The binder covers a largely helical patch of an HTH marR-type domain-containing protein from Rhodobacterales, a surface where lysines and arginines lie among acidic, polar and a few hydrophobic side chains.

The target sequence is: MPSGPEDTGMEMADFLPYLLNQAAEQVSLEFQRTYKDKYGMLRTDWRVLFHLGRYGDLIATDIVQRARIHKTKVSRAVVRLEAMRFLVRDEVSTDRRQEILRLTPAGERAYADLSRIADDYNQKLWRNITPSERKRFTAFLVSLAGMDQRRRG

The starting design, a 90-residue minibinder, is: MRRFRRRLSKEDSYRLDFAIDQLENAAYEFADNDHPEYRRRRRRRGGRRAAARLLFRFLYRQARRLARRYGLPASILYDLVMEVLDIFFP

Co-folded model of the target and the binder:
């Protein structure tokens, strides 16, 4: 007997939670190759870089809250990105925990490069899907994820 | 650099990094969750080794599941667990 949805061969193509999980893992692994091969980044490194590029200068706790990444993982990613020279800390006069994180010019270029590749990758994923179909699929996924009508800004 | 990483195929290297990320998340959830025994031993003088063994057993179970899911060889399980455990007990 199968021990769960991921163990049943007969239900793979028809069991939506399994299908979504497999698709999400596949596309995440594929995109991971880009930031790993080009910049030696781990996933958290990319997510920290993304937040600094997308939202501008932030302190580490802002990133923890926005990205919902554990504070120790964020702290370690900041150290790695600093070693890569992609970010710097701007000291606030009284408290090292309040250091503002900012991308360097090299970090901005890496963000721009990876963002362009992410956009191209996303377009590739939709390449055989009409705009009408894409709209329907997106609405369906948003509904399943409980993100109905919520906008991110 | 860890020696076992150098002997992995490029494909397995990507899957390993993905598995490590997930194992780290599980480790933080275990450590931050309401596990009175782990947190008690972690804080207690002389309890560090017992806390490490608790986390190791939890991580080994999770690592087995991840390795099976991603087709990683069982021979890397100890190294996978130790990579994450070292974050908590350097």
């Amino acid at each position: 007997m199968p021990s769960g949805p991921e163990d049943t061969g007969m239900e793979m193509a028809d069991f939506l939670p399994y299908l979504l999980n497999q698709a999400a893992e596949q596309v995440s692994l594929e995109f991971q190759r880009t930031y790993k091969d080009k910049y030696g980044m781990l996933r958290t490194d990319w997510r920290v870089l993304f937040h600094l590029g997308r939202y501008g200068d932030l302190i580490a706790t802002d990133i923890v809250q926005r990205a919902r990444i554990h504070k120790t993982k964020v702290s370690r990613a900041v150290v790695r990105l600093e070693a890569m020279r992609f970010l710097v800390r701007d000291e606030v006069s009284t408290d090292r925990r309040q250091e503002i994180l900012r991308l360097t010019p090299a970090g901005e270029r890496a963000y721009a490069d990876l963002s362009r590749i992410a956009d191209d990758y996303n377009q590739k994923l939709w390449r055989n899907i009409t705009p009408s179909e894409r709209k329907r699929f997106t609405a369906f996924l948003v509904s399943l994820a409980g993100m109905d009508q919520r906008r991110r800004g | 650099m860890r020696r076992f990483r150098r002997r992995l195929s490029k494909e397995d290297s990507y899957r390993l990094d993905f598995a490590i990320d997930q194992l780290e998340n599980a480790a933080y959830e275990f450590a931050d969750n309401d596990h009175p025994e782990y947190r008690r031993r972690r804080r207690r003088r002389g309890g560090r080794r017992a806390a490490a063994r608790l986390l190791f057993r939890f991580l080994y179970r999770q690592a087995r599941r991840l390795a099976r899911r991603y087709g990683l060889p069982a021979s890397i399980l100890y190294d996978l667990v130790m990579e994450v455990l070292d974050i908590f007990f350097p």

Every structure and binding effect here is predicted by computer, not measured. The binder's second helix runs from target Arg33, Lys36 and Asp37, past Leu29 and Arg43, to His70, Thr72 and Lys73. Its fourth helix reaches target Glu25, and its fifth reaches target Arg76. Each variant is made from, and compared with, the best design so far, the incumbent.

## Position 85

Is it correct to say that L85F outperforms the starting design? No, predicted performance is on par. Neither leucine nor phenylalanine at this site in the binder's fifth helix keeps a steady contact with the target, so the ring presumably has little to add. Leucine stays.

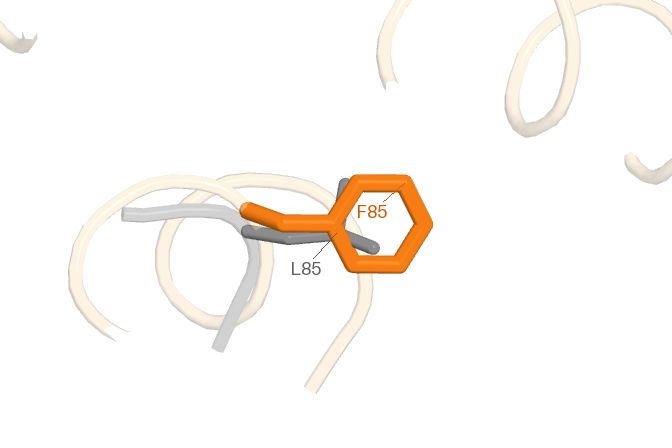
L85F is shown with the old side chain in gray and the new in orange, while target residues, otherwise blue, are too distant to appear. Throughout, dashed lines are the polar contacts of just the one model drawn; the description keeps to bonds found in a majority of the models.

## Position 28

Does Y28E leave affinity intact? No, predicted affinity drops sharply. Binder Tyr28 rests against target His70, Thr72 and Lys73, whereas glutamate keeps only His70. Binder Asp21 and Asn25 also lose hydrogen bonds to target Lys73, and binder Asp32 loses its bond to target His70, although binder Phe88 now meets that histidine. Despite the nearby lysine, packing seems to matter more here than negative charge.

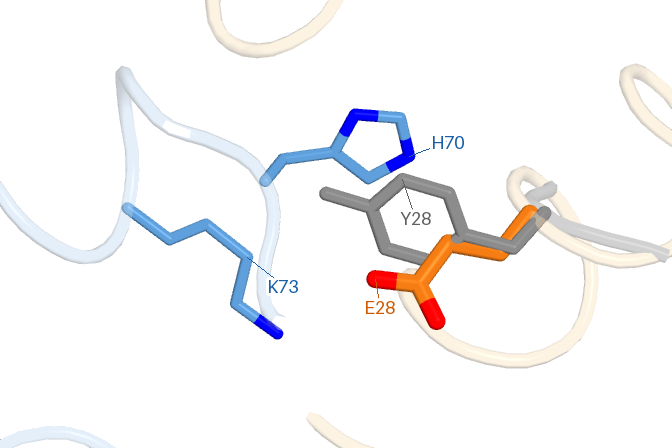
Y28E appears beside target His70 and Lys73, with the old binder laid onto the new pose.

## Positions 14, 18, 25 and 87

Should Y14W/F18W/N25I/I87L go into affinity maturation? No, it is predicted to undermine binding severely. Before mutation, binder Tyr14 hydrogen-bonds to target Asp37, Phe18 covers target Leu29, Asn25 bonds to target Lys73, and Ile87 meets target Arg76. The variant cannot be placed reliably on the target, so its contacts cannot tell us which mutation is responsible.

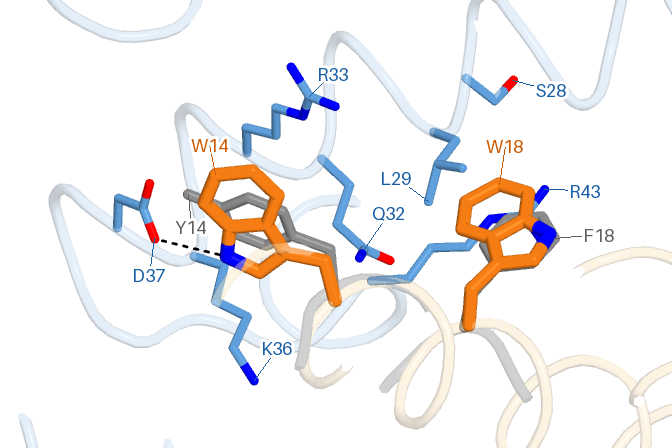
Y14W and F18W are shown with target residues including Leu29, Arg33, Lys36 and Asp37.

## Position 25

What is the verdict on N25D? It is predicted to be beneficial. The hydrogen bond from binder Asn25 to target Lys73 becomes a salt bridge, while binder Glu24 loses its own bridge to that lysine. Aspartate adds charge with almost no change in shape, which probably suits this basic spot. This variant becomes the incumbent.

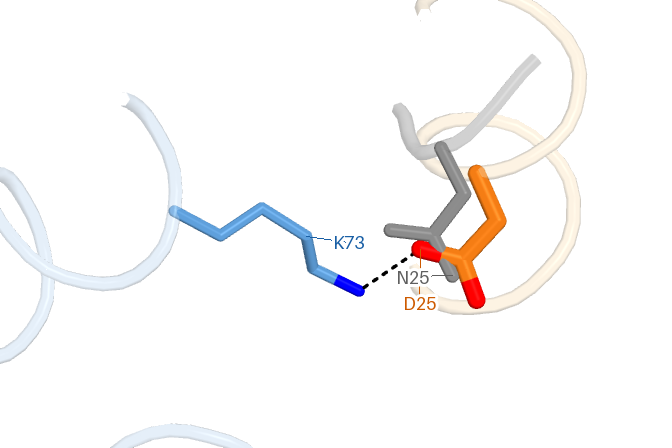
N25D is shown next to target Lys73.

## Positions 18, 28, 35 and 67

Can we say that F18Y/Y28L/H35N/A67I outperforms the incumbent? Yes, in the prediction it does. Binder Tyr18 covers target Glu25, Ser28 and Leu29 as phenylalanine did, and Leu28 preserves the packing against target His70, Thr72 and Lys73. Binder positions 35, in a loop, and 67, in the fourth helix, have no lasting target contact before or after.

Elsewhere, binder Glu24 recovers its bridge to target Lys73, and binder Tyr70 gains packing against target Glu25. No single mutation can take the credit, and all four are carried forward.

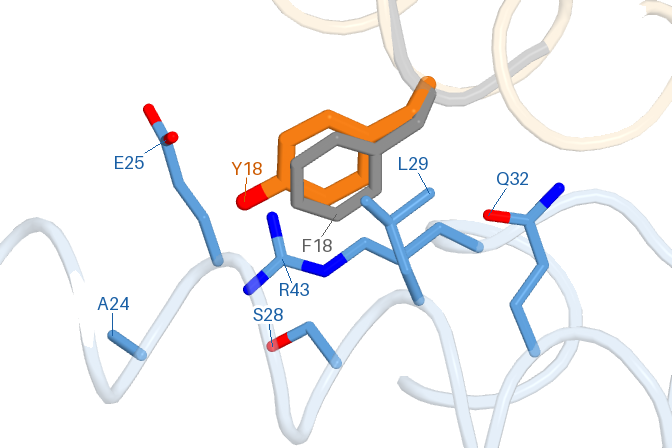
F18Y is shown with target residues including Glu25, Ser28 and Leu29.

## Positions 10, 14, 18 and 28

Does K10R/Y14R/Y18W/L28Y preserve affinity? No, computed affinity falls. Binder Arg14 forms a salt bridge with target Asp37 where tyrosine gave a hydrogen bond, but it brings positive charge close to target Arg33. Binder Trp18 gives up target Glu25 for Arg43, while the contacts at binder positions 10 and 28 are unchanged. Repulsion or altered packing could be responsible, but neither is isolated.

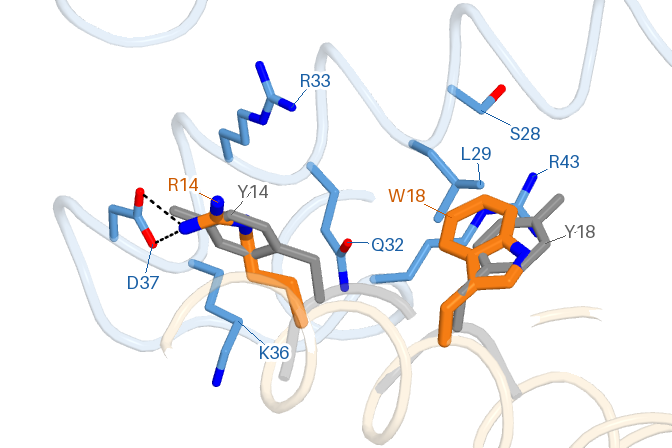
Y14R and Y18W appear with target residues including Leu29, Arg33, Asp37 and Arg43.

## Position 14

Does Y14E belong in affinity maturation? No, it seems to weaken modelled binding. Binder Glu14 bridges to target Arg33, but binder Glu11 loses its bridge to the same arginine. Tyrosine's packing and hydrogen bond with target Asp37 give way to a meeting of like charges. The new bridge may therefore merely replace an old one, at some cost.

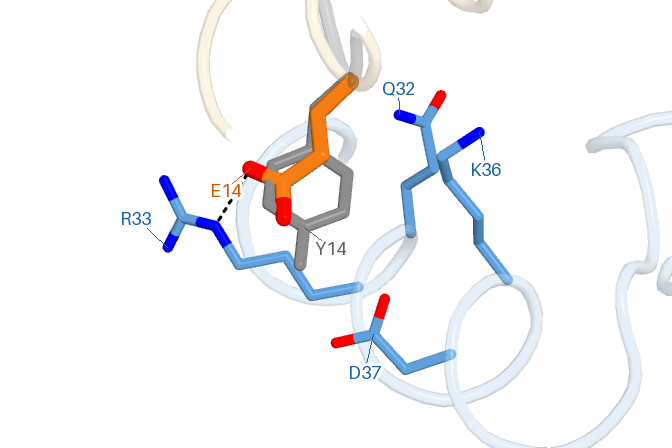
Y14E is shown among target Gln32, Arg33, Lys36 and Asp37.

## Positions 11, 18, 28 and 87

And the verdict on E11D/Y18Q/L28Y/I87S? Strongly detrimental, by prediction. The shorter binder Asp11 loses the bridge to target Arg33, and Gln18 leaves the patch around target Leu29, only grazing Leu42. Binder Tyr28 meets target His70 and Thr72 but not Lys73, while binder Ser87 touches target Thr72 and hydrogen-bonds to Arg76.

The binder shifts, taking its Tyr14 from target Gln32 and Arg33 toward Gly40 and Met41. Lost nonpolar anchoring may contribute, though the mutations cannot be separated.

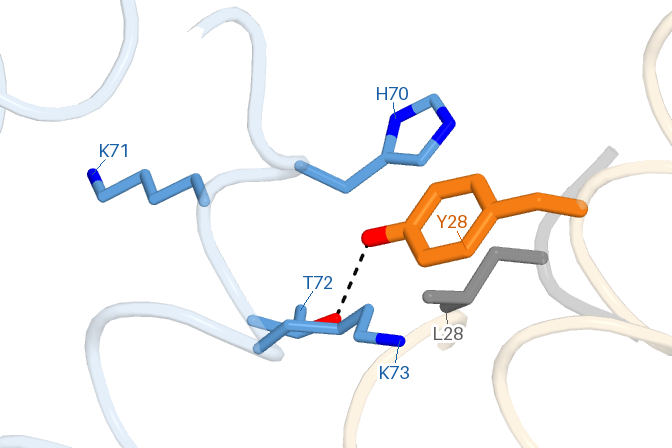
L28Y is shown with target His70, Lys71, Thr72 and Lys73.

## Position 20

Is it correct that I20T outperforms the incumbent? Yes, its predicted binding is better. Position 20 lies in the binder's second helix, yet neither isoleucine nor the smaller, more polar threonine steadily touches the target. The contacts do not explain the gain. Thr20 joins the incumbent.

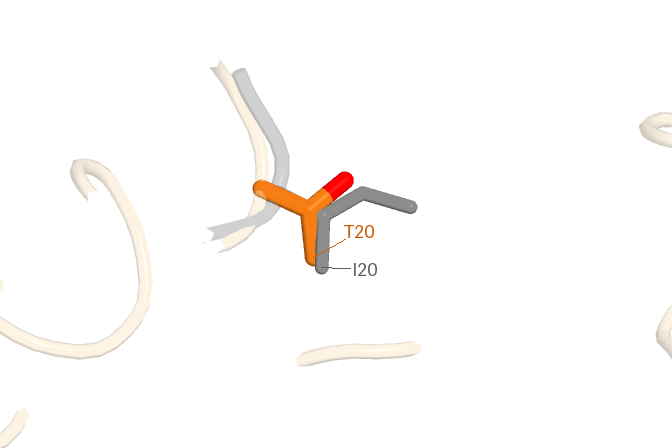
I20T is shown with no target residue near enough to draw.

## Positions 12, 18, 28 and 82

Is affinity intact after D12A/Y18F/L28Y/M82E? No, it is expected to drop. Binder positions 18 and 28 return to their starting residues and keep their packing partners, while positions 12 and 82 remain without stable target contacts. However, binder Ser13 loses its hydrogen bond to target Lys36, and binder Glu24 its bridge to target Lys73. The harm may be indirect, and it cannot be assigned to one mutation.

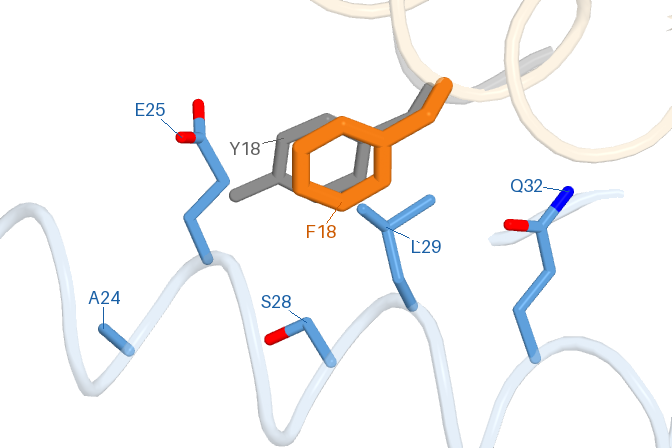
Y18F appears with target residues including Glu25, Ser28 and Leu29.

## Position 10

Should K10E go into affinity maturation? It is optional, since predicted binding seems unaffected. Binder Lys10 only brushes target Asp37, and glutamate puts a like charge near it. This peripheral site apparently tolerates either charge, and the incumbent keeps its lysine.

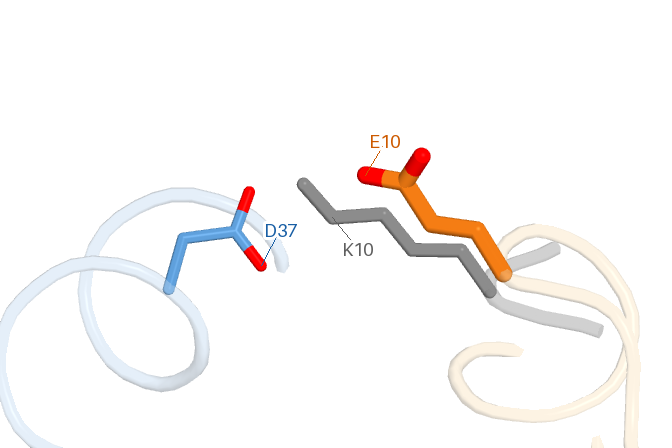
K10E is shown beside target Asp37.

## Position 14 alongside Thr20

What is the verdict on Y14E in the present incumbent? Neutral, according to the prediction. As before, binder Glu14 takes over from Glu11 in bridging to target Arg33 and sits near target Asp37. This time, binder Lys10 also bridges to that aspartate, which may offset the repulsion. The same mutation can thus fare differently in a slightly different background. Tyrosine is retained.

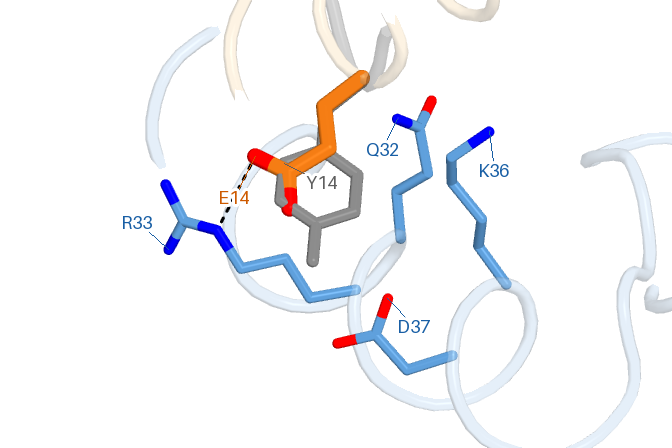
Y14E appears with target Gln32, Arg33, Lys36 and Asp37.

## Positions 15, 21, 32 and 87

Would we be correct to rank R15I/D21W/D32Q/I87Y above the incumbent? No, it is predicted to underperform badly. In the incumbent, binder Asp21 bridges target Arg43 and Lys73, Asp32 bonds to target His70, Ile87 lies against target Arg76, and Arg15 skims target Leu29. No trustworthy arrangement emerges for the variant. Replacing a central acid with bulky tryptophan is a plausible cause, but it is not tested alone.

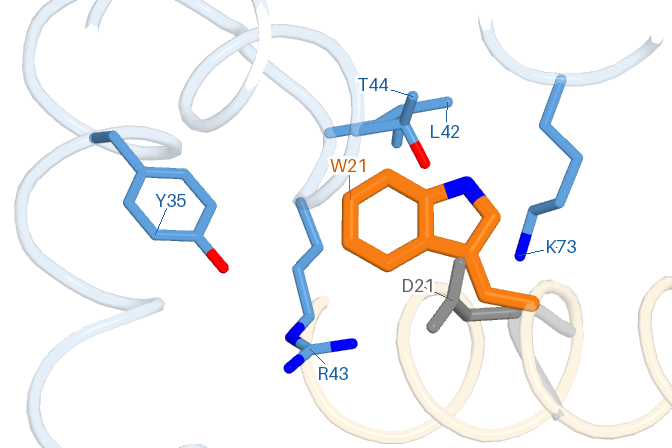
D21W is laid onto the earlier design's pose, near target residues including Arg43 and Lys73.

## Position 24

Does E24L leave affinity intact? Yes, computed affinity is about the same. Leucine cannot make glutamate's salt bridge, but it still lies against target Lys73. Binder Asp25 gains packing with that lysine, while binder Asp21 loses a backbone hydrogen bond to it. The neighbouring acids probably make the charge at position 24 dispensable. The incumbent is unchanged.

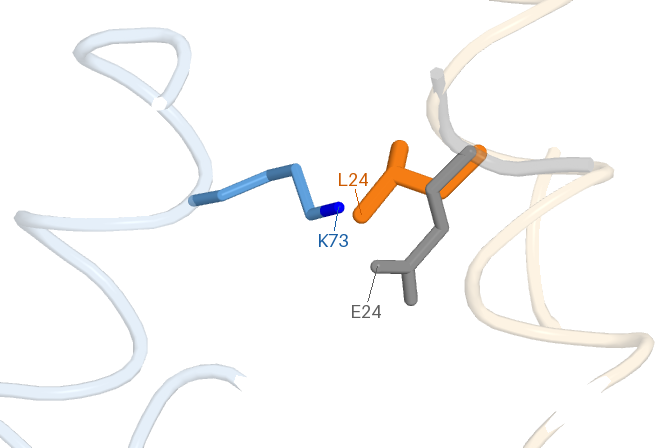
E24L is shown against target Lys73.

## Aspartate at position 28

Should L28D be taken into affinity maturation? No, it is predicted to weaken binding greatly. Binder Leu28 spans target His70, Thr72 and Lys73, but aspartate touches only His70, and binder Glu24 switches its bridge from target Lys73 to Arg76. This echoes Y28E and suggests that the site needs a broad, uncharged surface.

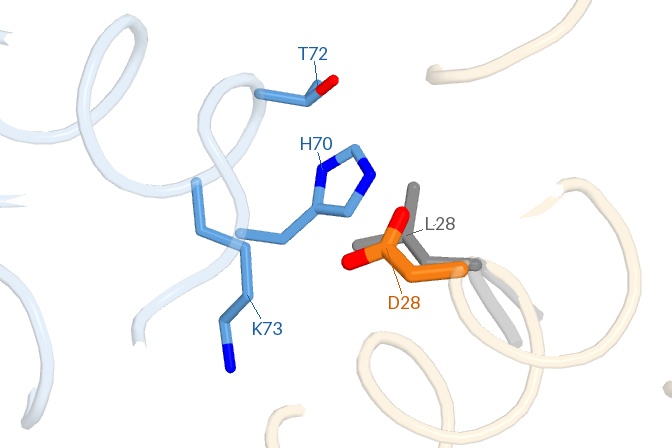
L28D is shown with target His70, Thr72 and Lys73.

## What this target wants

The best design overall carries F18Y/I20T/N25D/Y28L/H35N/A67I. It is predicted to bind far better than the start, with a confidently modelled interface.

Its sequence is: MRRFRRRLSKEDSYRLDYATDQLEDAALEFADNDNPEYRRRRRRRGGRRAAARLLFRFLYRQARRLIRRYGLPASILYDLVMEVLDIFFP

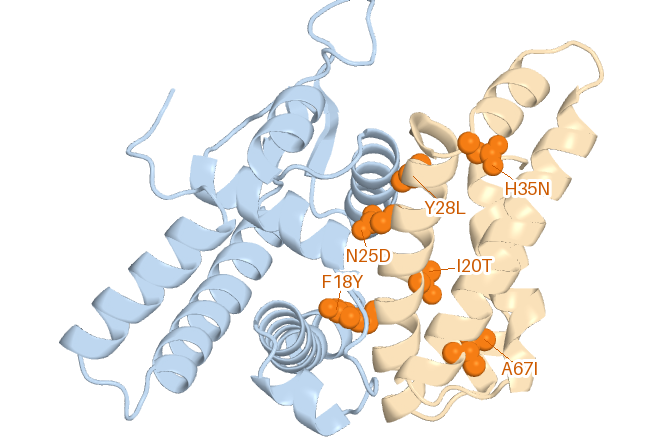
The final complex is shown with the target pale blue, the binder pale orange, and side chains that differ from the start as orange spheres.

The predictions favor a binder helix that combines acids with packing side chains. Binder Glu11 pairs with target Arg33, Asp17 with target Lys36, Asp21 with target Arg43 and Lys73, and Asp25 with target Lys73. Binder position 24 accepts either glutamate or leucine.

For packing, they favor tyrosine at binder position 14, between oppositely charged target residues, where glutamate at best breaks even. Tyrosine or phenylalanine at binder position 18 covers the patch around target Leu29, though that position is never varied alone. Leucine or tyrosine at binder position 28 spans target His70, Thr72 and Lys73. Supporting contacts come from the binder's polar Ser13, Asp32, Arg69 and Tyr70 and its nonpolar Ile87, while Thr20 is favored for reasons the contacts leave open.

Above all, the predictions argue against an acid at binder position 28. They also counsel caution with tryptophan at 14, 18 or 21, and with polar replacements at 18 and 87, although that evidence comes only from combined mutations.